Side-chain changes in a minibinder against a DUF7352 domain-containing protein

A tryptophan on a strand of the target, a DUF7352 domain-containing protein, marked the binding site. The site also took in nearby loops and a helix bearing hydrophobic residues and arginines. The binder was a 76-residue helical miniprotein that made most of its contacts through its second helix.

Target sequence: MRIVRYPLDVVDYQQVQPLWPGRILSVAPGRVEDAEAYKQHIDMWAVDDDPNRGDRLPPILGVWIVGTGNPIPAALIENDAMFHGTCVMKSGLVWHVFTAVIGHAENPKAEPAPVYSSVDDMVERIRARRGRPGIGE

Starting binder: GITFEGILRFLAELIADEITDPDERADFQRLYAAVNRQMARAKRRGRVASDARHVYRQVRKTLNPAERRQLRRAAQ

The two are predicted to dock like this:
Amino acid sequence: MRIVRYPLDVVDYQQVQPLWPGRILSVAPGRVEDAEAYKQHIDMWAVDDDPNRGDRLPPILGVWIVGTGNPIPAALIENDAMFHGTCVMKSGLVWHVFTAVIGHAENPKAEPAPVYSSVDDMVERIRARRGRPGIGE
Amino acid sequence: GITFEGILRFLAELIADEITDPDERADFQRLYAAVNRQMARAKRRGRVASDARHVYRQVRKTLNPAERRQLRRAAQ
């Protein structure tokens, strides 16, 4: 049994297949140089408890990374996701990390359809809030 | 050329230094996360340059003239 690091991209939702996390211990901003602060990832630390897995399938973890003030995604509530901590990044951005078991590796039909915020969708939301800044396109 | 890295740097600085309204900040944080996802997808598909140009044009639509100048400088 050992502690393993799972690097997470800073995205609204991703799926991770850990080796067999017994417990997620913490999240923290990943180590980067100051010049690289704009692309800093988040590290997730978990206990790896691999032996004697004969009667269980490996889990698929849904990971939600939510900014301060963002609406809570409905999927986070629906999956009863657990909060693991808040990361204050070198850039000054602040991210809250939640996970839930959403399925198992040998049952791909158990994966929910992912719901992502696309660039185009977020652009339209921001334009609506700000009005039409400048001349548009 | 236009890079994802420049766009992300611009967004992080805008969110940290310029946006004061909490709801606007939250929207731009979601945009930042969406751009990050698009970059990762573009790298897997070998479409980094074309996707970066598309994202640049889309992000630009959210910005006032001063912010557009900052984006242009950062995204080079």

All structures and binding outcomes here came from prediction, not measurement. Each trial was built on and compared with the template, the best design up to that point. All changes were in the binder.

Trial 1 made L31Q in helix 2, where the leucine lay against target Val119, Met122 and Ile126. Predicted affinity fell steeply, and the variant could not be placed reliably on the target. A polar amide was probably a poor partner for this hydrophobic patch.

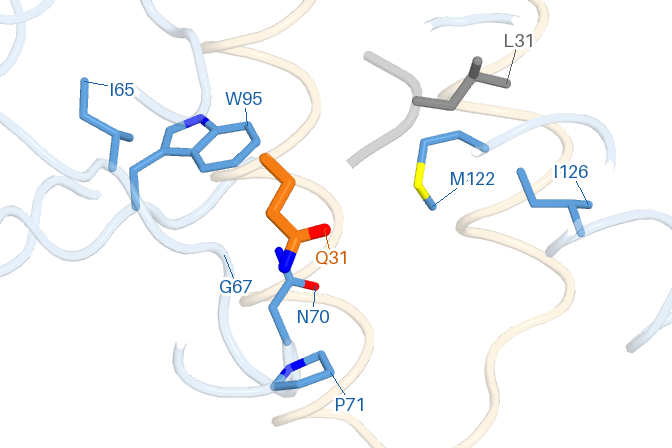
L31Q overlaid on the earlier pose near Met122 and Ile126, with the old side chain gray, the new one orange and target residues blue. Here and below, any dashes link polar atoms that lie close in one sampled model; the description keeps to bonds found in a majority of the models.

In trial 2, L63Q replaced a loop leucine that only grazed target Arg130 and Pro133. The change was predicted to diminish binding severely, leaving no dependable pose. Such slight contacts hardly explained the loss; the leucine may instead have supported the binder's own fold.

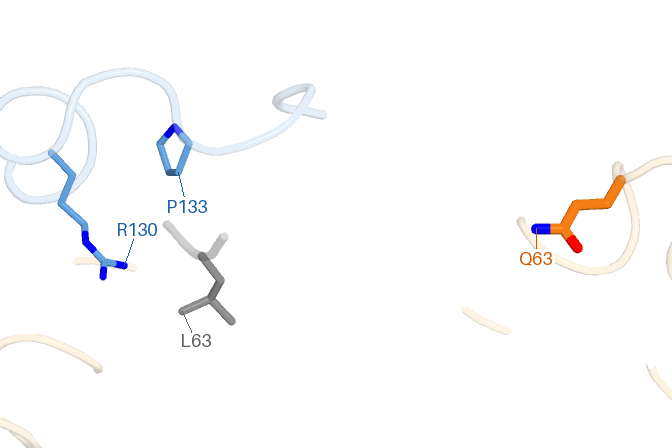
L63Q overlaid on the earlier pose beside target Arg130 and Pro133.

Trial 3 tested K43R, at a helix 2 lysine with no lasting target contact. Predicted affinity rose, and the variant became the template. The arginine also stayed clear of the target, although binder Gln29 now packed against target Leu93. The contacts offered no direct explanation.

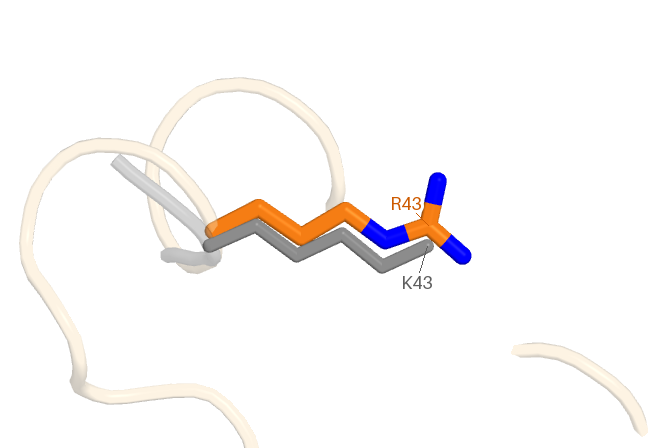
K43R, with no target residue close enough to be drawn.

Trial 4 combined F28Y/A34F/N36L in helix 2. Phe28 had rested on target Ile126 and Arg130, Ala34 on Ser118 and Val119, and Asn36 had hydrogen-bonded to the Val10 backbone. Together the changes were predicted to diminish binding greatly, and no credible pose emerged. Added bulk or the loss of the amide could have contributed, but the effects were inseparable.

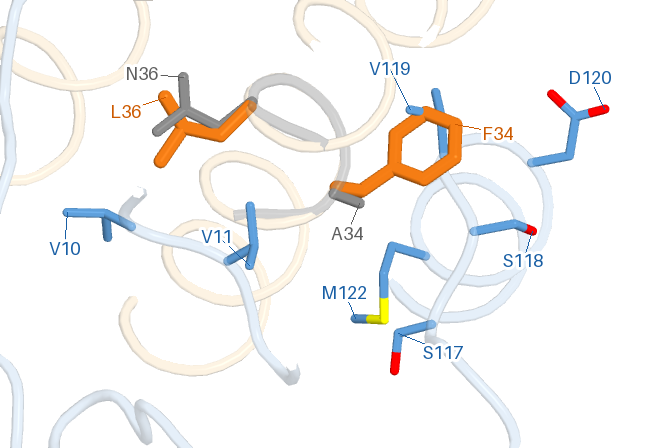
A34F and N36L overlaid on the earlier pose near target Val10, Val11, Ser118 and Val119.

Trial 5 introduced A33T in helix 2, where the alanine touched target Val11 and Trp95. This was predicted to boost binding and was carried forward. Threonine kept both partners and reached Val10, suggesting that alanine had left space unfilled. Binder Gln29 gave up its contacts with target Leu93 and Val94 and hydrogen-bonded to the Thr68 backbone.

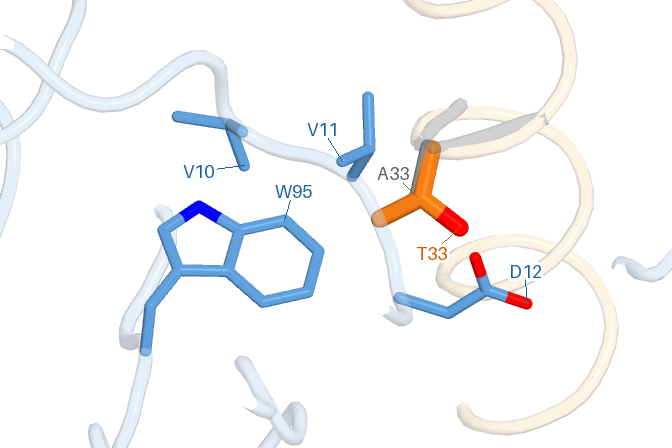
A33T among target Val10, Val11, Asp12 and Trp95.

In trial 6, A26Q replaced a helix 2 alanine lying against target Gly69 and Asn70. Predicted affinity fell. The glutamine touched Asn70 and Pro71 instead, while binder Asp27, Gln29 and Arg30 each lost packing. The longer side chain may have pushed the helix away from this loop.

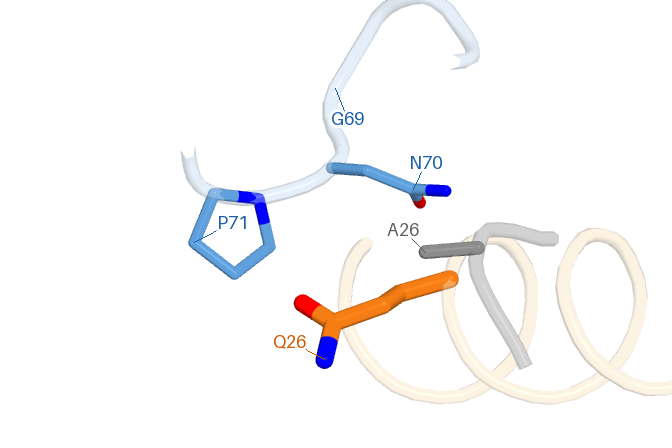
A26Q beside target Gly69, Asn70 and Pro71.

Trial 7 made H54Y in helix 3, where the histidine hydrogen-bonded to target Asp120. Predicted affinity was essentially unchanged, so the template stood. Tyrosine preserved the bond and packed against the aspartate, suggesting that either ring could serve as a donor.

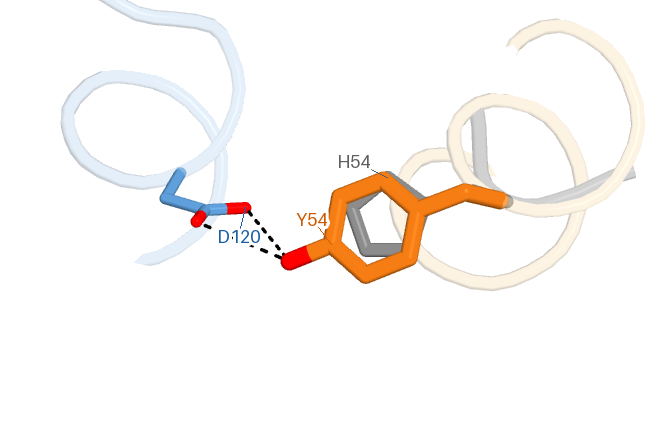
H54Y next to target Asp120.

Trial 8 returned to the alanine facing target Gly69 and Asn70 with A26I. The change was predicted to diminish binding. Isoleucine retained both contacts, but packing was lost between binder Asp27 and target Arg129, and between binder Ala34 and target Ser118. As with glutamine, size was the likely problem.

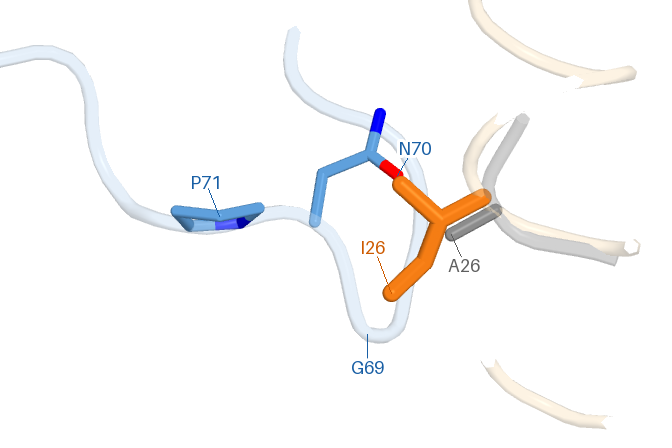
A26I against target Gly69, Asn70 and Pro71.

Trial 9 tested L63H, at the loop leucine that brushed target Arg130. A large fall in predicted affinity followed. Histidine made no steady target contact. Binder Tyr32 and Asn36 gained packing on target Val10, but Asp23 and Glu24 lost theirs on Arg129, and Gln29 lost its bond to Thr68. Both polar replacements at position 63 had fared badly, consistent with a structural role for leucine.

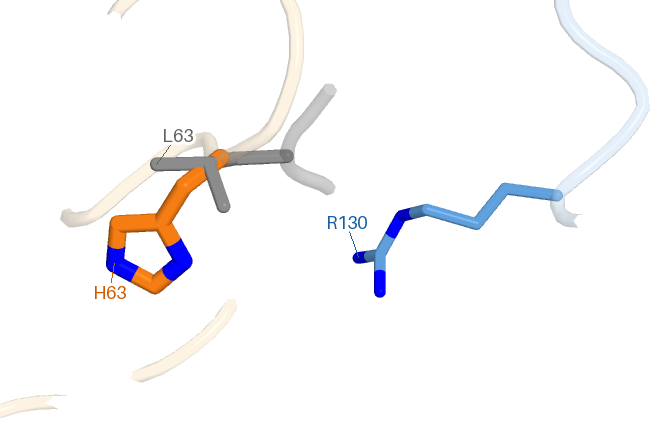
L63H near target Arg130.

Trial 10 made A34F alone, at the alanine resting on target Ser118 and Val119. Predicted affinity fell. The ring packed against Tyr116, Val119 and Met122, but binder Leu31 lost contact with Val119, and Arg30 and His54 lost hydrogen bonds to target Ser117 and Asp120. Despite some gains elsewhere, the ring probably wedged apart surfaces that had fitted closely.

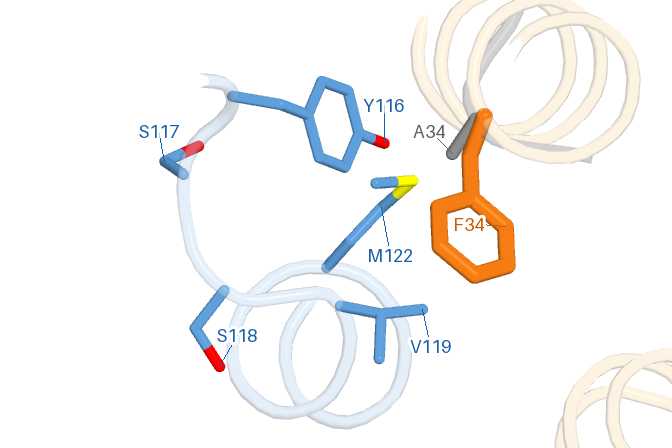
A34F beside target Tyr116, Ser118, Val119 and Met122.

In trial 11, Q29R replaced a helix 2 glutamine that packed against target Gly67 and Trp95 and hydrogen-bonded to Asn70 and the Thr68 backbone. Predicted affinity fell sharply. The binder shifted, and the arginine found no stable partner. A long, charged side chain apparently could not reproduce the fit of the neutral amide.

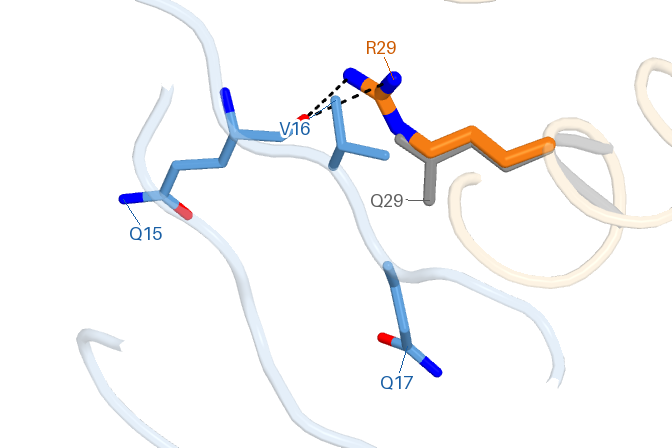
Q29R, with the old binder overlaid on the new pose, near target Gln15, Val16 and Gln17.

Trial 12 applied E5N/E24L/N36R. Glu5 in helix 1 had touched target Tyr38, Glu24 in helix 2 had packed against Arg129 and formed a salt bridge with Arg130, and Asn36 had bonded to the Val10 backbone. The set was predicted to diminish binding greatly. In the shifted pose, Asn5 had no steady contact, Leu24 met both arginines without pairing their charge, and Arg36 merely skimmed target Gln17. Lost polar interactions were a plausible cause, though no single change could be blamed.

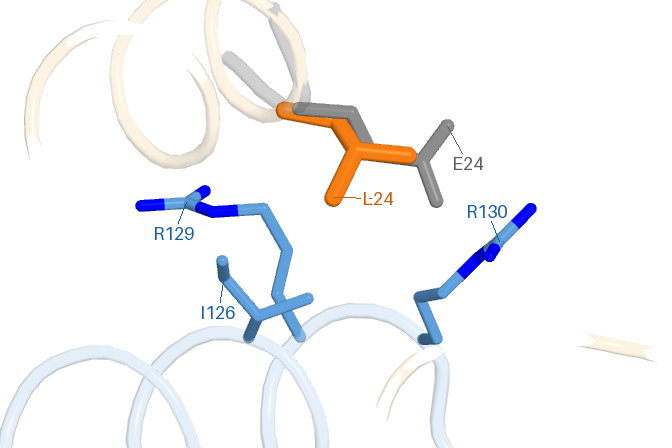
E24L, with the old binder overlaid on the new pose, near target Ile126, Arg129 and Arg130.

Trial 13 made R9M in helix 1, where the arginine leaned on target Tyr38. Predicted affinity held about level, and the template was retained. Methionine made the same contact, which therefore seemed not to need a positive charge.

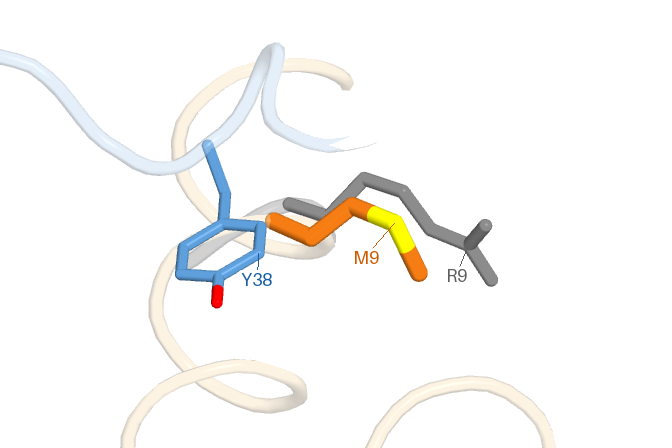
R9M against target Tyr38.

In trial 14, E24D shortened the glutamate that touched target Arg129 and paired with Arg130. Predicted affinity rose, making this the new template. Aspartate formed salt bridges with both arginines, while binder Asp23 lost its bridge to Arg129. The binder's Ala26 backbone also bonded to target Asn70, and Asp27 gained packing on Met122. The shorter acid may have placed its charge better between the arginines.

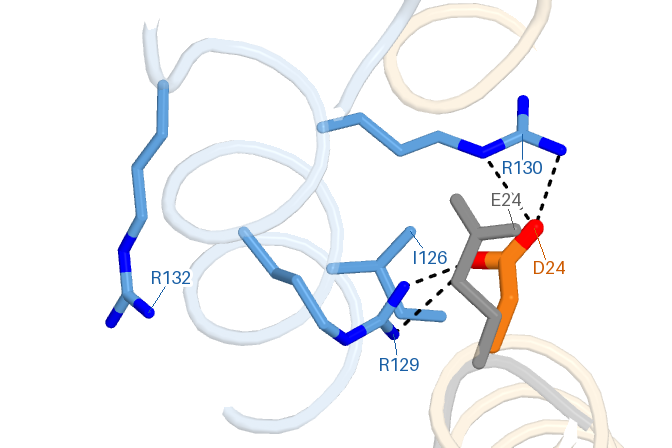
E24D near target Ile126, Arg129, Arg130 and Arg132.

Trial 15 combined E5Q/R9E/T33L. Glu5 and Arg9 had both contacted target Tyr38, and Thr33 had packed against Val10, Val11 and Trp95. The combination was predicted to boost binding, and all three changes entered the template. Gln5 lightly touched target Glu36, Glu9 stayed on Tyr38, and Leu33 added Asp12 and Tyr116 to the threonine's partners. Fuller packing at position 33 would agree with trial 5, but its contribution was not isolated.

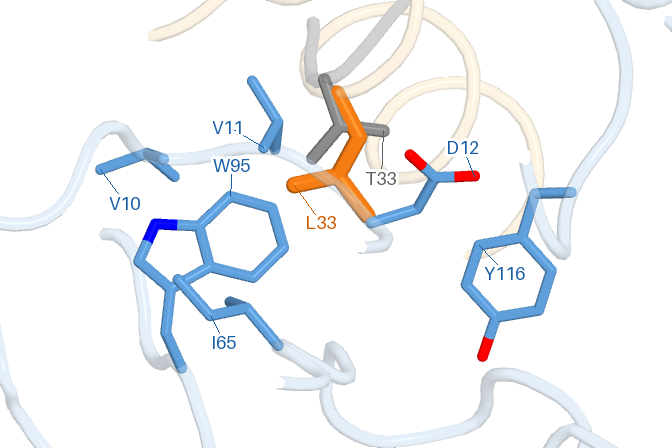
T33L among target Val10, Val11, Asp12, Ile65, Trp95 and Tyr116.

Trial 16 tested F28R/R30E/H54N. Phe28 had lain against target Ile126 and Arg130, and His54 had bonded to Asp120. Arg30 had packed against Asn70, Pro71, Tyr116 and Met122, close to the like charge of Arg125. Predicted affinity fell. Arg28 kept only Ile126, Glu30 bonded to Asn70 and touched Met122, and Asn54 lost steady contact. The combined losses may have outweighed any relief from charge repulsion.

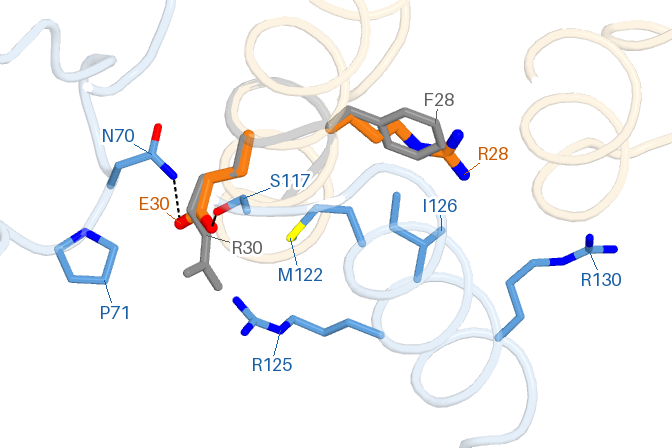
R30E and F28R near target Asn70, Pro71, Met122, Arg125, Ile126 and Arg130.

In trial 17, N36T replaced the asparagine that packed against target Val10 and bonded to its backbone. The change was predicted to diminish binding severely. Threonine kept the hydrogen bond but not the packing, and binder Lys61 lost contact with target Arg127. These modest differences did not fully account for so large a fall.

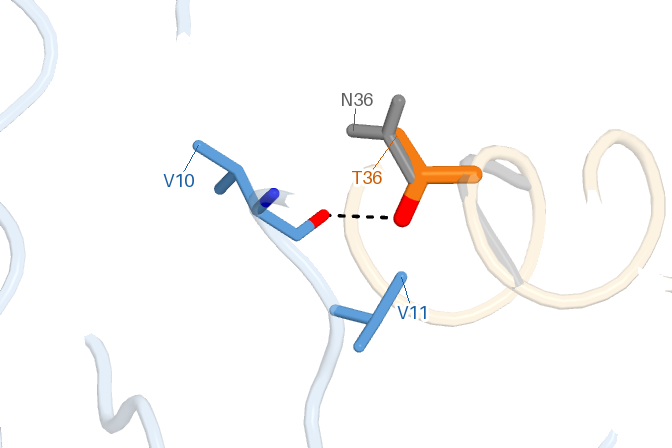
N36T beside target Val10 and Val11.

The best design was the template from trial 15, which differed from the start by E5Q/R9E/E24D/A33L/K43R. Its predicted affinity was far higher than that of the starting binder, and its interface was modelled with confidence.

Final binder: GITFQGILEFLAELIADEITDPDDRADFQRLYLAVNRQMARARRRGRVASDARHVYRQVRKTLNPAERRQLRRAAQ

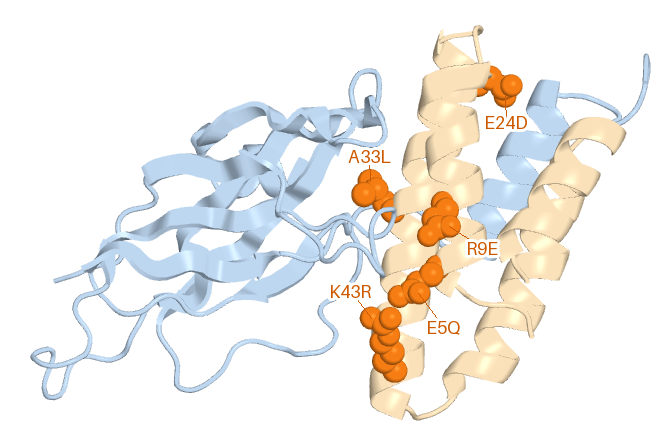
The final complex, with the target pale blue, the binder pale orange and side chains that differ from the start as orange spheres.

Overall, the predictions favored an interface carried by binder helix 2, with hydrophobic Leu31 on target Val119, Met122 and Ile126, and a side chain larger than alanine at position 33, beside target Val10, Val11 and Trp95. They favored small residues at binder positions 26 and 34, and the amides Gln29 and Asn36 against the target's loops. Acidic binder residues suited target Arg125, Arg129 and Arg130, with aspartate preferred to glutamate at position 24. Leu63 and Arg43 were also favored, although they made little or no favorable contact with the target.

Binder position 9 tolerated methionine and position 54 tolerated tyrosine, while Phe28 and Arg30 were never changed alone. The predictions argued against polar replacements for Leu31 or Leu63, added bulk at positions 26 and 34, arginine at 29 and threonine at 36.